# Nanobody mutations against a putative quinol monooxygenase

The target was a putative quinol monooxygenase from Enterococcus viikkiensis.

Target sequence: MIIVNAKFQVKPEKRDEFLSDIKKLITYTKAELGNLTYDLYQETEDENSFMMVENWEDESSAQAHSQSLPFLEFSEKVASYSARKPELKVARMN

Starting nanobody, numbered sequentially along the chain: QVQLVESGGGLVQAEGSLRLSCLVSGDSFGFWYMGWYRQAPGKQREFVARIIADIYPNYADSVRGRFTISKDNSKKTLYLQMGSLQPEDTAVYYCRLKWGDDYWGQGTQVTVSS

Modelled complex:
């Protein structure tokens, strides 16, 4: 099992656009083969800070996601929303 | 200002190996997109390998299993390990880094002789 945590800090004026666009990515990703979890959380004390919690069955499923058109389209816009570069951390579990 | 300097190209015989390096100068190395492209004479520039979000390596079908992309944050360097090289791998290889702005290196020549 692969766990990915993706931390986003968005610009206040881009937050609604970010949420609208990432909702589309969430809908697609939850239907992908090998996706176990794909949920976005907002920080209680900072409405512009978000964590995507991802669980994947295996590394090949996570890699297929990173090559998908919806992920690539979101990736092209990620800089426009971001106050700083997103931070990703990965854990591998048996 | 971000600058990219590729190195490690050269002449190698078929089935040989090379490691390309892309040294990044500037304040940050943590680009969302880090990749390698190549352009053979008279052809369009084509995708070779990329890392998205620091952790998702992807490869063109023509190089999968033969090439490995990696990075070293402490050296601010992106790598392409190329193995089982064939004459059709002959090209100028470019590194590409993107975070909003899109940065390209000047290229390094790889020549594979039969």
């Amino acid at each position: 099992m692969i766990i990915v945590n993706a931390k986003f800090q968005v610009k206040p004026e881009k937050r609604d656009e970010f949420l609208s666009d990432i909702k589309k990515l969430i809908t697609y990703t939850k239907a992908e083969l090998g996706n176990l979890t794909y949920d976005l959380y907002q920080e209680t004390e900072d409405e512009n800070s978000f964590m995507m919690v991802e669980n994947w069955e295996d590394e090949s499923s996570a890699q297929a996601h990173s090559q998908s058109l919806p992920f690539l389209e979101f990736s092209e816009k990620v800089a426009s929303y971001s106050a700083r570069k997103p931070e990703l951390k990965v854990a591998r579990m048996n | 200002q971000v600058q990219l300097v590729e190195s490690g190209g050269g002449l190698v015989q078929a089935e040989g190996s090379l490691r390309l390096s892309c040294l990044v100068s500037g304040d940050s190395f943590g680009f969302w997109y880090m990749g390698w492209y190549r352009q053979a004479p008279g052809k369009q520039r084509e995708f070779v390998a990329r890392i998205i979000a620091d952790i998702y390596p992807n490869y063109a079908d023509s190089v999968r299993g033969r090439f490995t992309i990696s990075k070293d944050n402490s050296k601010k360097t992106l790598y392409l390990q190329m193995g089982s090289l064939q004459p059709e791998d002959t090209a100028v290889y470019y590194c590409r880094l993107k975070w909003g702005d899109d940065y390209w290196g000047q290229g390094t020549q790889v020549t594979v002789s039969s």

All structures and binding effects described here were computed, not measured.

## Y33I

The first candidate replaced Tyr33, a CDR1 residue of the binder that had no consistent contact with the target, with isoleucine. Predicted affinity increased greatly, and this became the best design so far. Ile33 packed against the target's helical residues Ser75 and Glu76, and the binder's Lys98 also gained packing against Glu76. A compact, branched side chain probably fitted against this helix more readily than a long aromatic one.

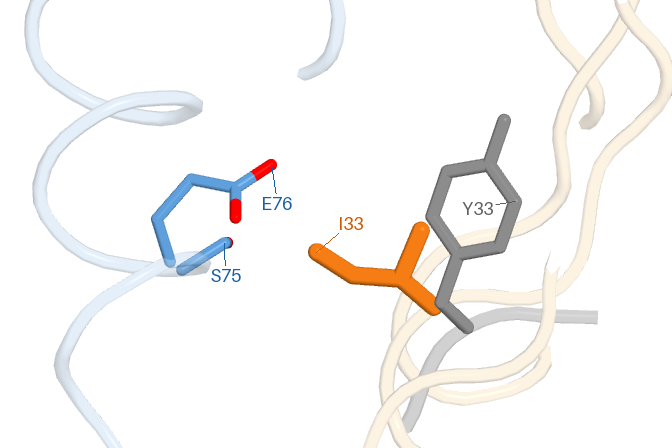
Y33I beside target Ser75 and Glu76, with the old side chain in gray, the new one in orange and target residues in blue. These views use one predicted model apiece and draw its polar contacts as dashes; only those that persist from model to model count as bonds in the text.

## F31L

Phe31, also in the binder's CDR1, only grazed target Lys85 before it was changed to leucine. The predicted effect was negative, and the mutation was dropped. Leu31 was just as marginal a contact, while the hydrogen bond from the binder's Trp32 moved to the backbone of target Ser75. These small differences did not clearly explain the loss, though the phenyl ring may have helped shape the loop.

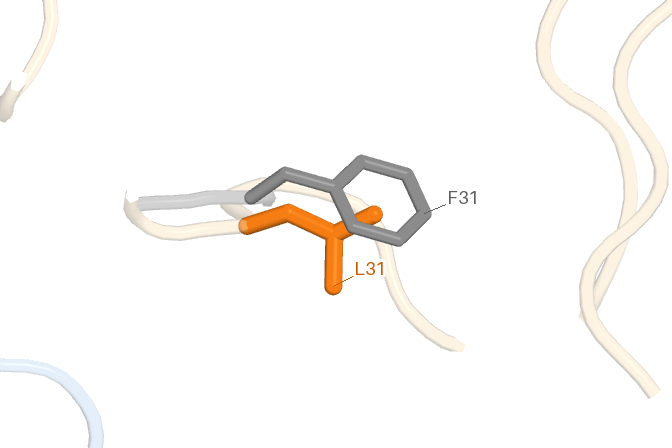
F31L, with no target residue near enough to be drawn.

## N58G

In CDR2, the binder's Asn58 hydrogen-bonded to target Gln63, Ser66 and Gln67 and packed against Gln67. Glycine removed its side chain altogether. Predicted affinity was essentially unchanged, and Asn58 stayed. Gly58 lost the hydrogen bonds and merely brushed Gln67. The bonds probably contributed little net benefit, as often happens when polar groups can bond to water instead.

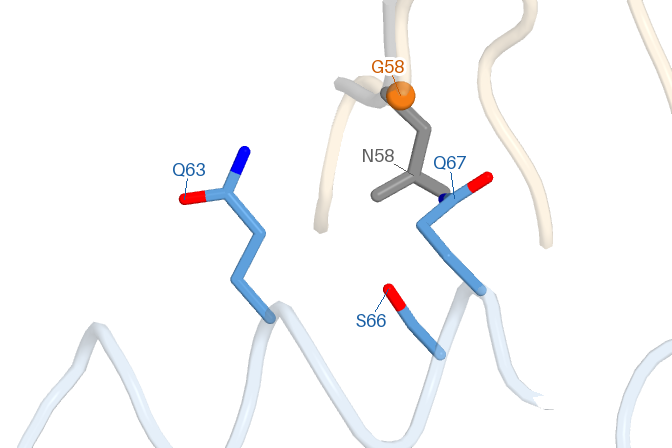
N58G with target Gln63, Ser66 and Gln67.

## R50V + W99V

This candidate put valine at two binder positions. Arg50 in CDR2 had packed against target Leu72, and Trp99 in CDR3 had covered target Val78, Ala79, Ser82, Arg84, Lys85 and Pro86, where a helix runs into a loop. The pair was predicted to destabilize the complex severely and was discarded. No reliable binding arrangement emerged, so new contacts could not be assigned. Valine has neither the reach of arginine nor the broad face of tryptophan, but the loss could not be divided between the mutations.

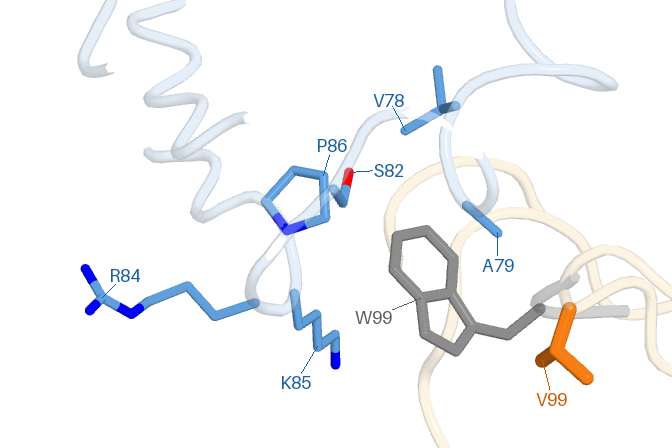
W99V with target Val78, Ala79, Ser82, Arg84, Lys85 and Pro86.

## R50Y

Next, the binder's Arg50 alone was changed, placing tyrosine at the contact with target Leu72. This candidate was predicted to bind far more weakly, so arginine remained. Tyr50 still packed against Leu72, and the backbone of binder Gly30 gained a hydrogen bond to target Lys85. However, binder Ile33 lost its packing against target Ser75 and Glu76. The rigid ring may have shifted how the binder sat on the helix, preserving its own contact at a neighbor's expense.

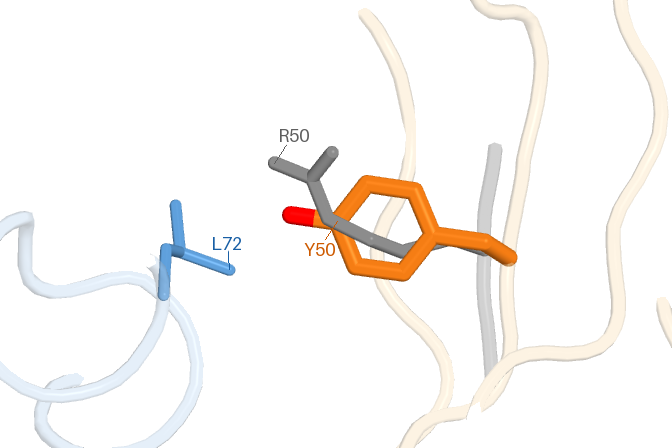
R50Y with target Leu72.

## I52L

The binder's Ile52, a CDR2 residue resting against target Phe71 and Ser75, was exchanged for its isomer leucine. Predicted affinity decreased, and Ile52 was retained. Leu52 kept Phe71 but lost Ser75. Binder Ile33 also came away from target Ser75 and Glu76, and binder Asn58 lost its hydrogen bond to target Gln67. Because the two isomers have similar size and hydrophobicity, the position of the branch probably mattered for the fit.

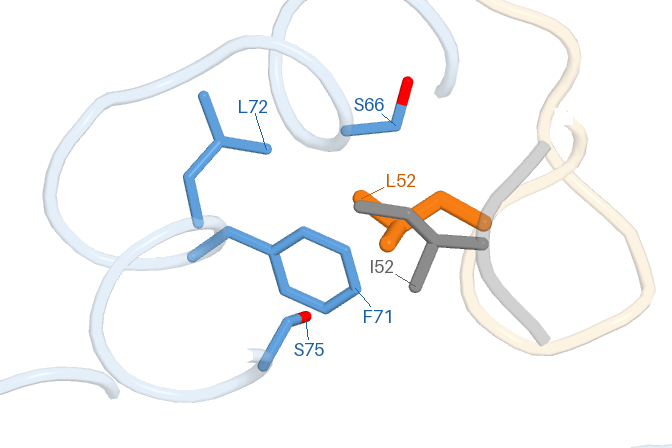
I52L with target Ser66, Phe71, Leu72 and Ser75.

## G30D

Gly30 in the binder's CDR1, which made only glancing contact with target Lys85, became aspartate. The mutation was predicted to stabilize the complex and joined Y33I in the best design so far. Asp30 packed against Lys85 and formed a salt bridge with it, although binder Asn58 lost its hydrogen bond to target Gln67. The gain probably came from placing a negative charge within reach of this positively charged loop residue.

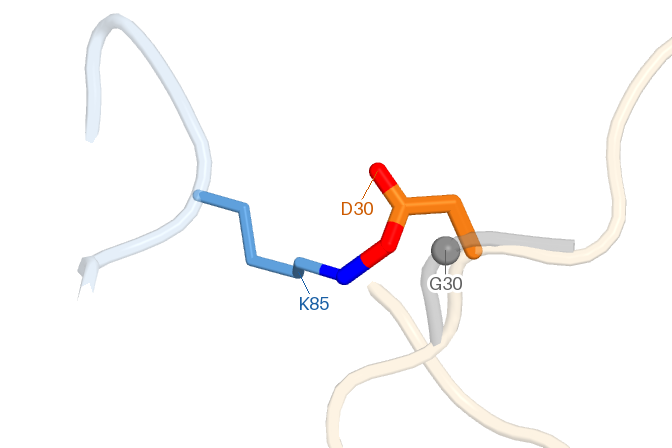
G30D with target Lys85.

## W32I

The binder's Trp32 in CDR1 hydrogen-bonded to target Ser75 and packed against Ser75, Val78, Lys85, Pro86 and Leu88. With isoleucine in its place, predicted affinity was much lower, and the candidate was set aside. Ile32 reached only Val78 and Lys85. Binder Ile52 also lost target Ser75, and binder Asn58 lost its bond to target Ser66, while the backbone of binder Phe31 gained a hydrogen bond to Lys85. Hydrophobicity alone seemed insufficient here: the indole spanned helix, loop and strand in a way isoleucine could not.

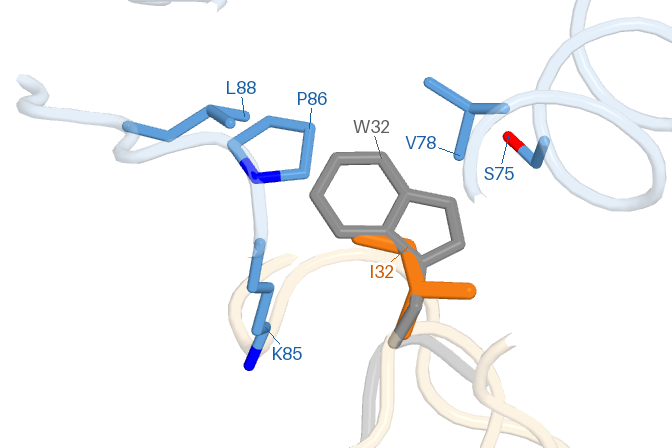
W32I with target Ser75, Val78, Lys85, Pro86 and Leu88.

## P57I

Pro57 in the binder's CDR2, whose backbone hydrogen-bonded to target Gln63, was mutated to isoleucine. The candidate was predicted to bind more tightly, and P57I was carried forward. Ile57 made the same backbone bond and no new side-chain contact. Elsewhere, binder Asp54 gained a salt bridge with target Lys85, while binder Ile52 lost its packing against target Ser75. The benefit may have been indirect, with the removal of proline's constraint letting CDR2 settle differently.

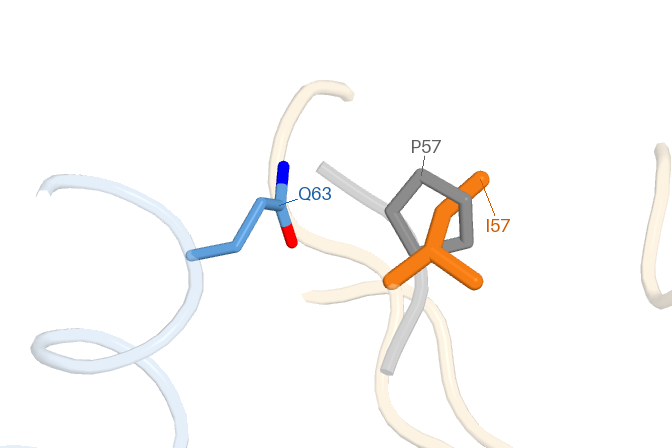
P57I with target Gln63.

## A53L

The binder's Ala53 in CDR2 packed against Leu88 on a target strand, and this candidate enlarged it to leucine. The predicted effect was strongly negative, so alanine stayed. Leu53 still touched Leu88, but binder Trp32 lost its packing against target Lys85 and Leu88, and the salt bridge from binder Asp54 to Lys85 disappeared. A new backbone hydrogen bond from binder Phe31 to Lys85 did not compensate. The larger side chain probably crowded a space that suited a methyl group.

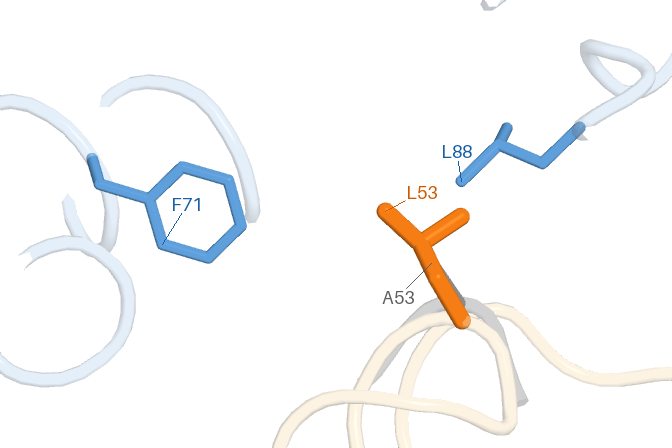
A53L with target Phe71 and Leu88.

## Y56F

Tyr56 in the binder's CDR2 lay against target Ser66 and Phe71. Mutation to phenylalanine removed only its hydroxyl. The predicted effect was neutral, and the best design so far kept tyrosine. Phe56 packed against the same residues, suggesting that the ring supplied the useful contact and the hydroxyl added little.

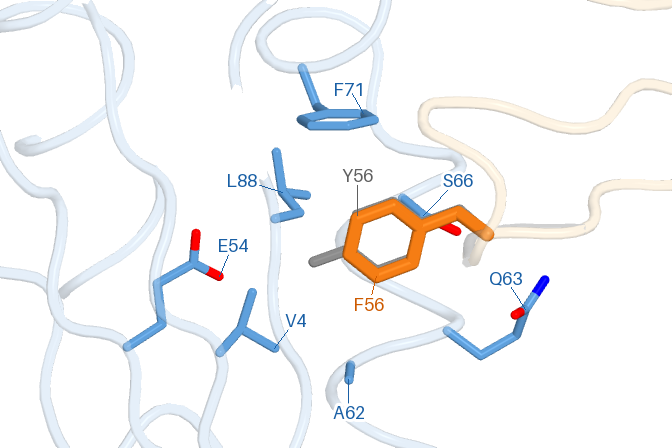
Y56F with target Val4, Glu54, Ala62, Gln63, Ser66, Phe71 and Leu88.

## W32Y + I52Y

Tyrosine replaced both the binder's Trp32, which had hydrogen-bonded to target Ser75 and packed there and on Val78, Lys85, Pro86 and Leu88, and its Ile52, which had touched target Phe71. Predicted affinity decreased sharply, and neither mutation was kept. The complex could not be modelled with confidence, leaving the new contacts unknown. Lost indole coverage at position 32 and crowding at position 52 were both plausible, but this candidate could not separate them.

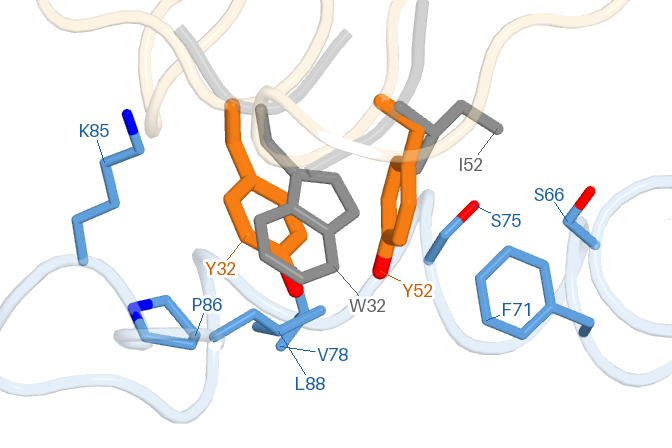
W32Y + I52Y with target Ser66, Phe71, Ser75, Val78, Lys85, Pro86 and Leu88.

## K98Y

The binder's Lys98 in CDR3, then packed against target Glu76, was changed to tyrosine. Predicted affinity stayed about level, and lysine was retained. Tyr98 packed against target Glu76 and Ala79 and hydrogen-bonded to the Glu76 backbone. Meanwhile, the bond from binder Trp32 shifted to the backbone of target Ser75, and binder Asp54 lost its salt bridge with target Lys85. Gains and losses may have cancelled, and a positive charge did not appear essential at this position.

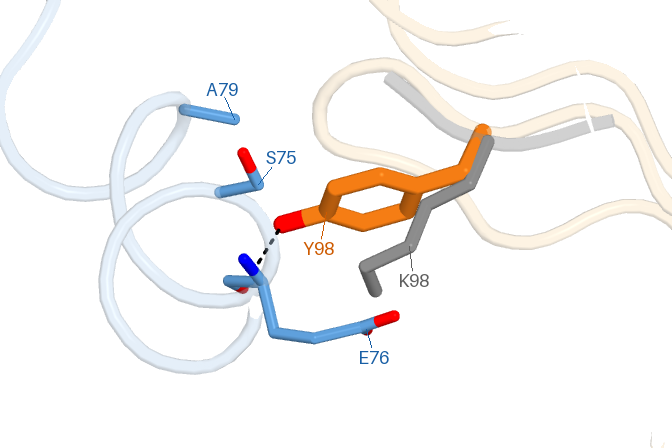
K98Y with target Ser75, Glu76 and Ala79.

## Y56W

This candidate substituted tryptophan for the binder's Tyr56, which packed against target Ser66 and Phe71. It was predicted to bind about as tightly as the best design so far and was not adopted. Trp56 kept those contacts and extended to target Val4 and Ala62. Together with Y56F, this suggested that the site accepted aromatic rings of different sizes without rewarding the extra surface.

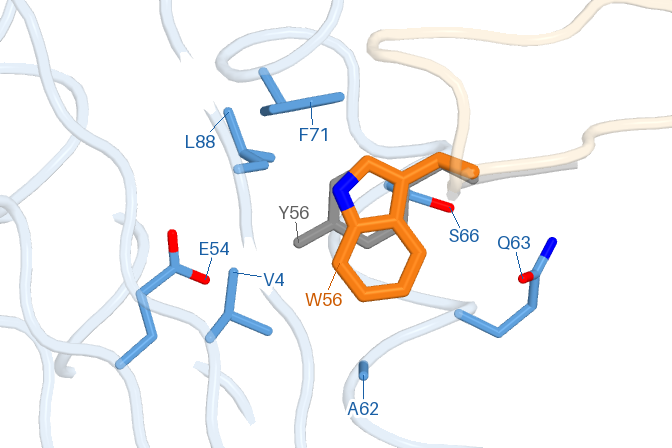
Y56W with target Val4, Glu54, Ala62, Gln63, Ser66, Phe71 and Leu88.

## R50I

Isoleucine was tried in place of the binder's Arg50, the residue packed against target Leu72. The mutation was predicted to destabilize the complex greatly, and arginine again remained. Ile50 made no lasting contact with the target, although binder Asn58 gained a hydrogen bond to the backbone of target Ser66. Isoleucine was probably too short to reach Leu72. Since tyrosine had reached it and also fared poorly, arginine's flexibility or charge may have mattered alongside its length.

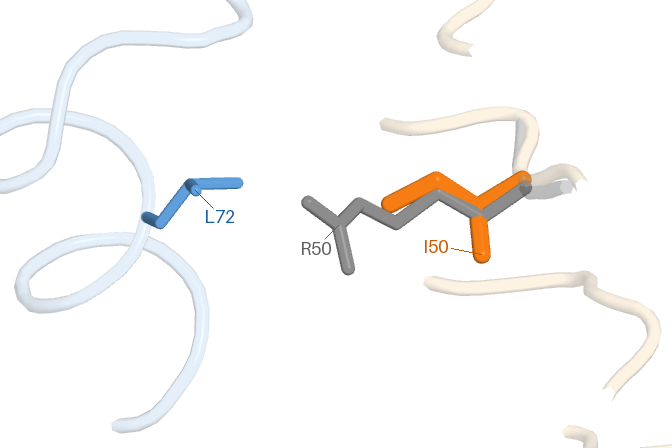
R50I with target Leu72.

## G100E + D102T

Two CDR3 residues of the binder changed together. Gly100, which skimmed target Ala79, became glutamate, and Asp102, which had no persistent target contact, became threonine. Predicted affinity was higher, and both mutations entered the best design so far. Glu100 only lightly touched target Lys11 and Ala79, and Thr102 stayed clear of the target. Binder Ile33 regained packing against target Glu76, while binder Trp32 lost its hydrogen bond to target Ser75. Attraction toward Lys11 or an altered loop shape might have helped, but the contacts gave no firm explanation and neither mutation was tested alone.

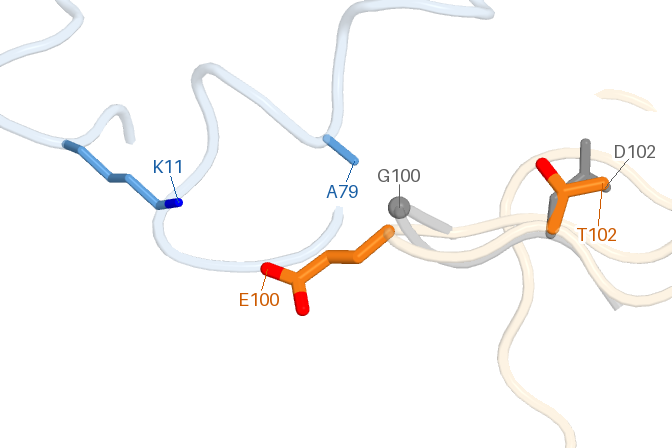
G100E + D102T with target Lys11 and Ala79.

## D30G + I33Y

This candidate restored two starting residues in the binder's CDR1. Asp30 had formed a salt bridge and packed with target Lys85, and Ile33 had packed against target Ser75 and Glu76. Predicted affinity was lower, so Asp30 and Ile33 were kept. Gly30 and Tyr33 only grazed Lys85 and Glu76, respectively. Binder Trp32 recovered its hydrogen bond to Ser75 but lost its packing against Lys85. The result agreed with the earlier single mutations, though it did not show how much each reversal cost.

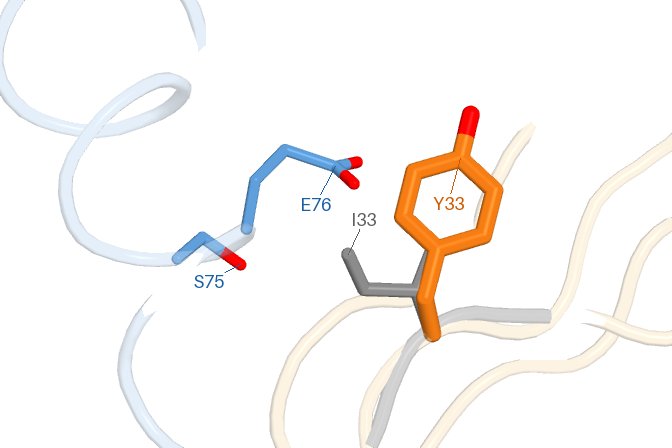
I33Y with target Ser75 and Glu76.

## The final design and what the predictions favor

The best design overall carried G30D + Y33I + P57I + G100E + D102T. It was predicted to bind far more tightly than the starting nanobody, and its interface was modelled with confidence.

Final sequence: QVQLVESGGGLVQAEGSLRLSCLVSGDSFDFWIMGWYRQAPGKQREFVARIIADIYINYADSVRGRFTISKDNSKKTLYLQMGSLQPEDTAVYYCRLKWEDTYWGQGTQVTVSS

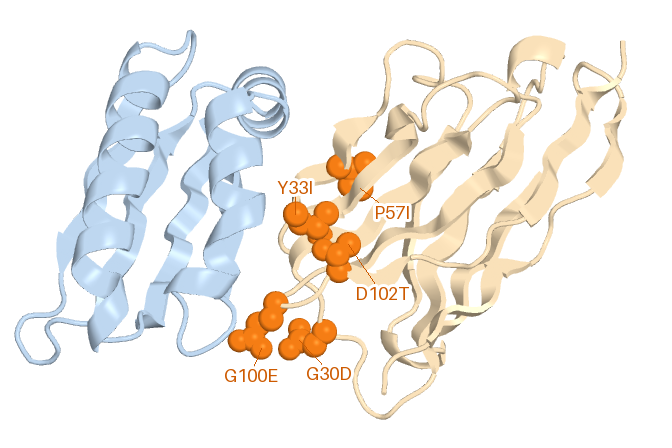
The whole final complex, with the target in pale blue, the binder in pale orange and side chains that differ from the start as orange spheres.

The predictions favored close packing along the target helix from Phe71 to Ala79 and across the adjoining loop and strand. The binder's Trp32 and Trp99 provided broad aromatic coverage around target Val78, Lys85 and Pro86, although only Trp32 was tested alone. Isoleucine suited binder position 33, against target Ser75 and Glu76, and position 52, against target Phe71. Binder position 50 favored the long, flexible arginine beside target Leu72, and position 53 favored a small side chain beside target Leu88. Binder Ile55, against target Leu88 and Val90, was never varied.

Among polar contacts, the predictions favored an acidic residue at binder position 30, facing target Lys85. The final model also paired binder Arg96 with target Glu76, a salt bridge that went untested. Isoleucine was preferred over proline at binder position 57, and Glu100 with Thr102 helped as a pair. Binder position 56 accepted each aromatic residue tried, position 58 tolerated glycine, and position 98 tolerated tyrosine.

The changes to avoid, according to the predictions, were shrinking the binder's Trp32, enlarging Ala53, replacing Arg50 with the hydrophobic or aromatic residues tried, and putting leucine at position 31 or 52. Several of these kept a local contact while neighboring residues lost theirs, so a side chain was best judged by how the surrounding interface fitted with it in place.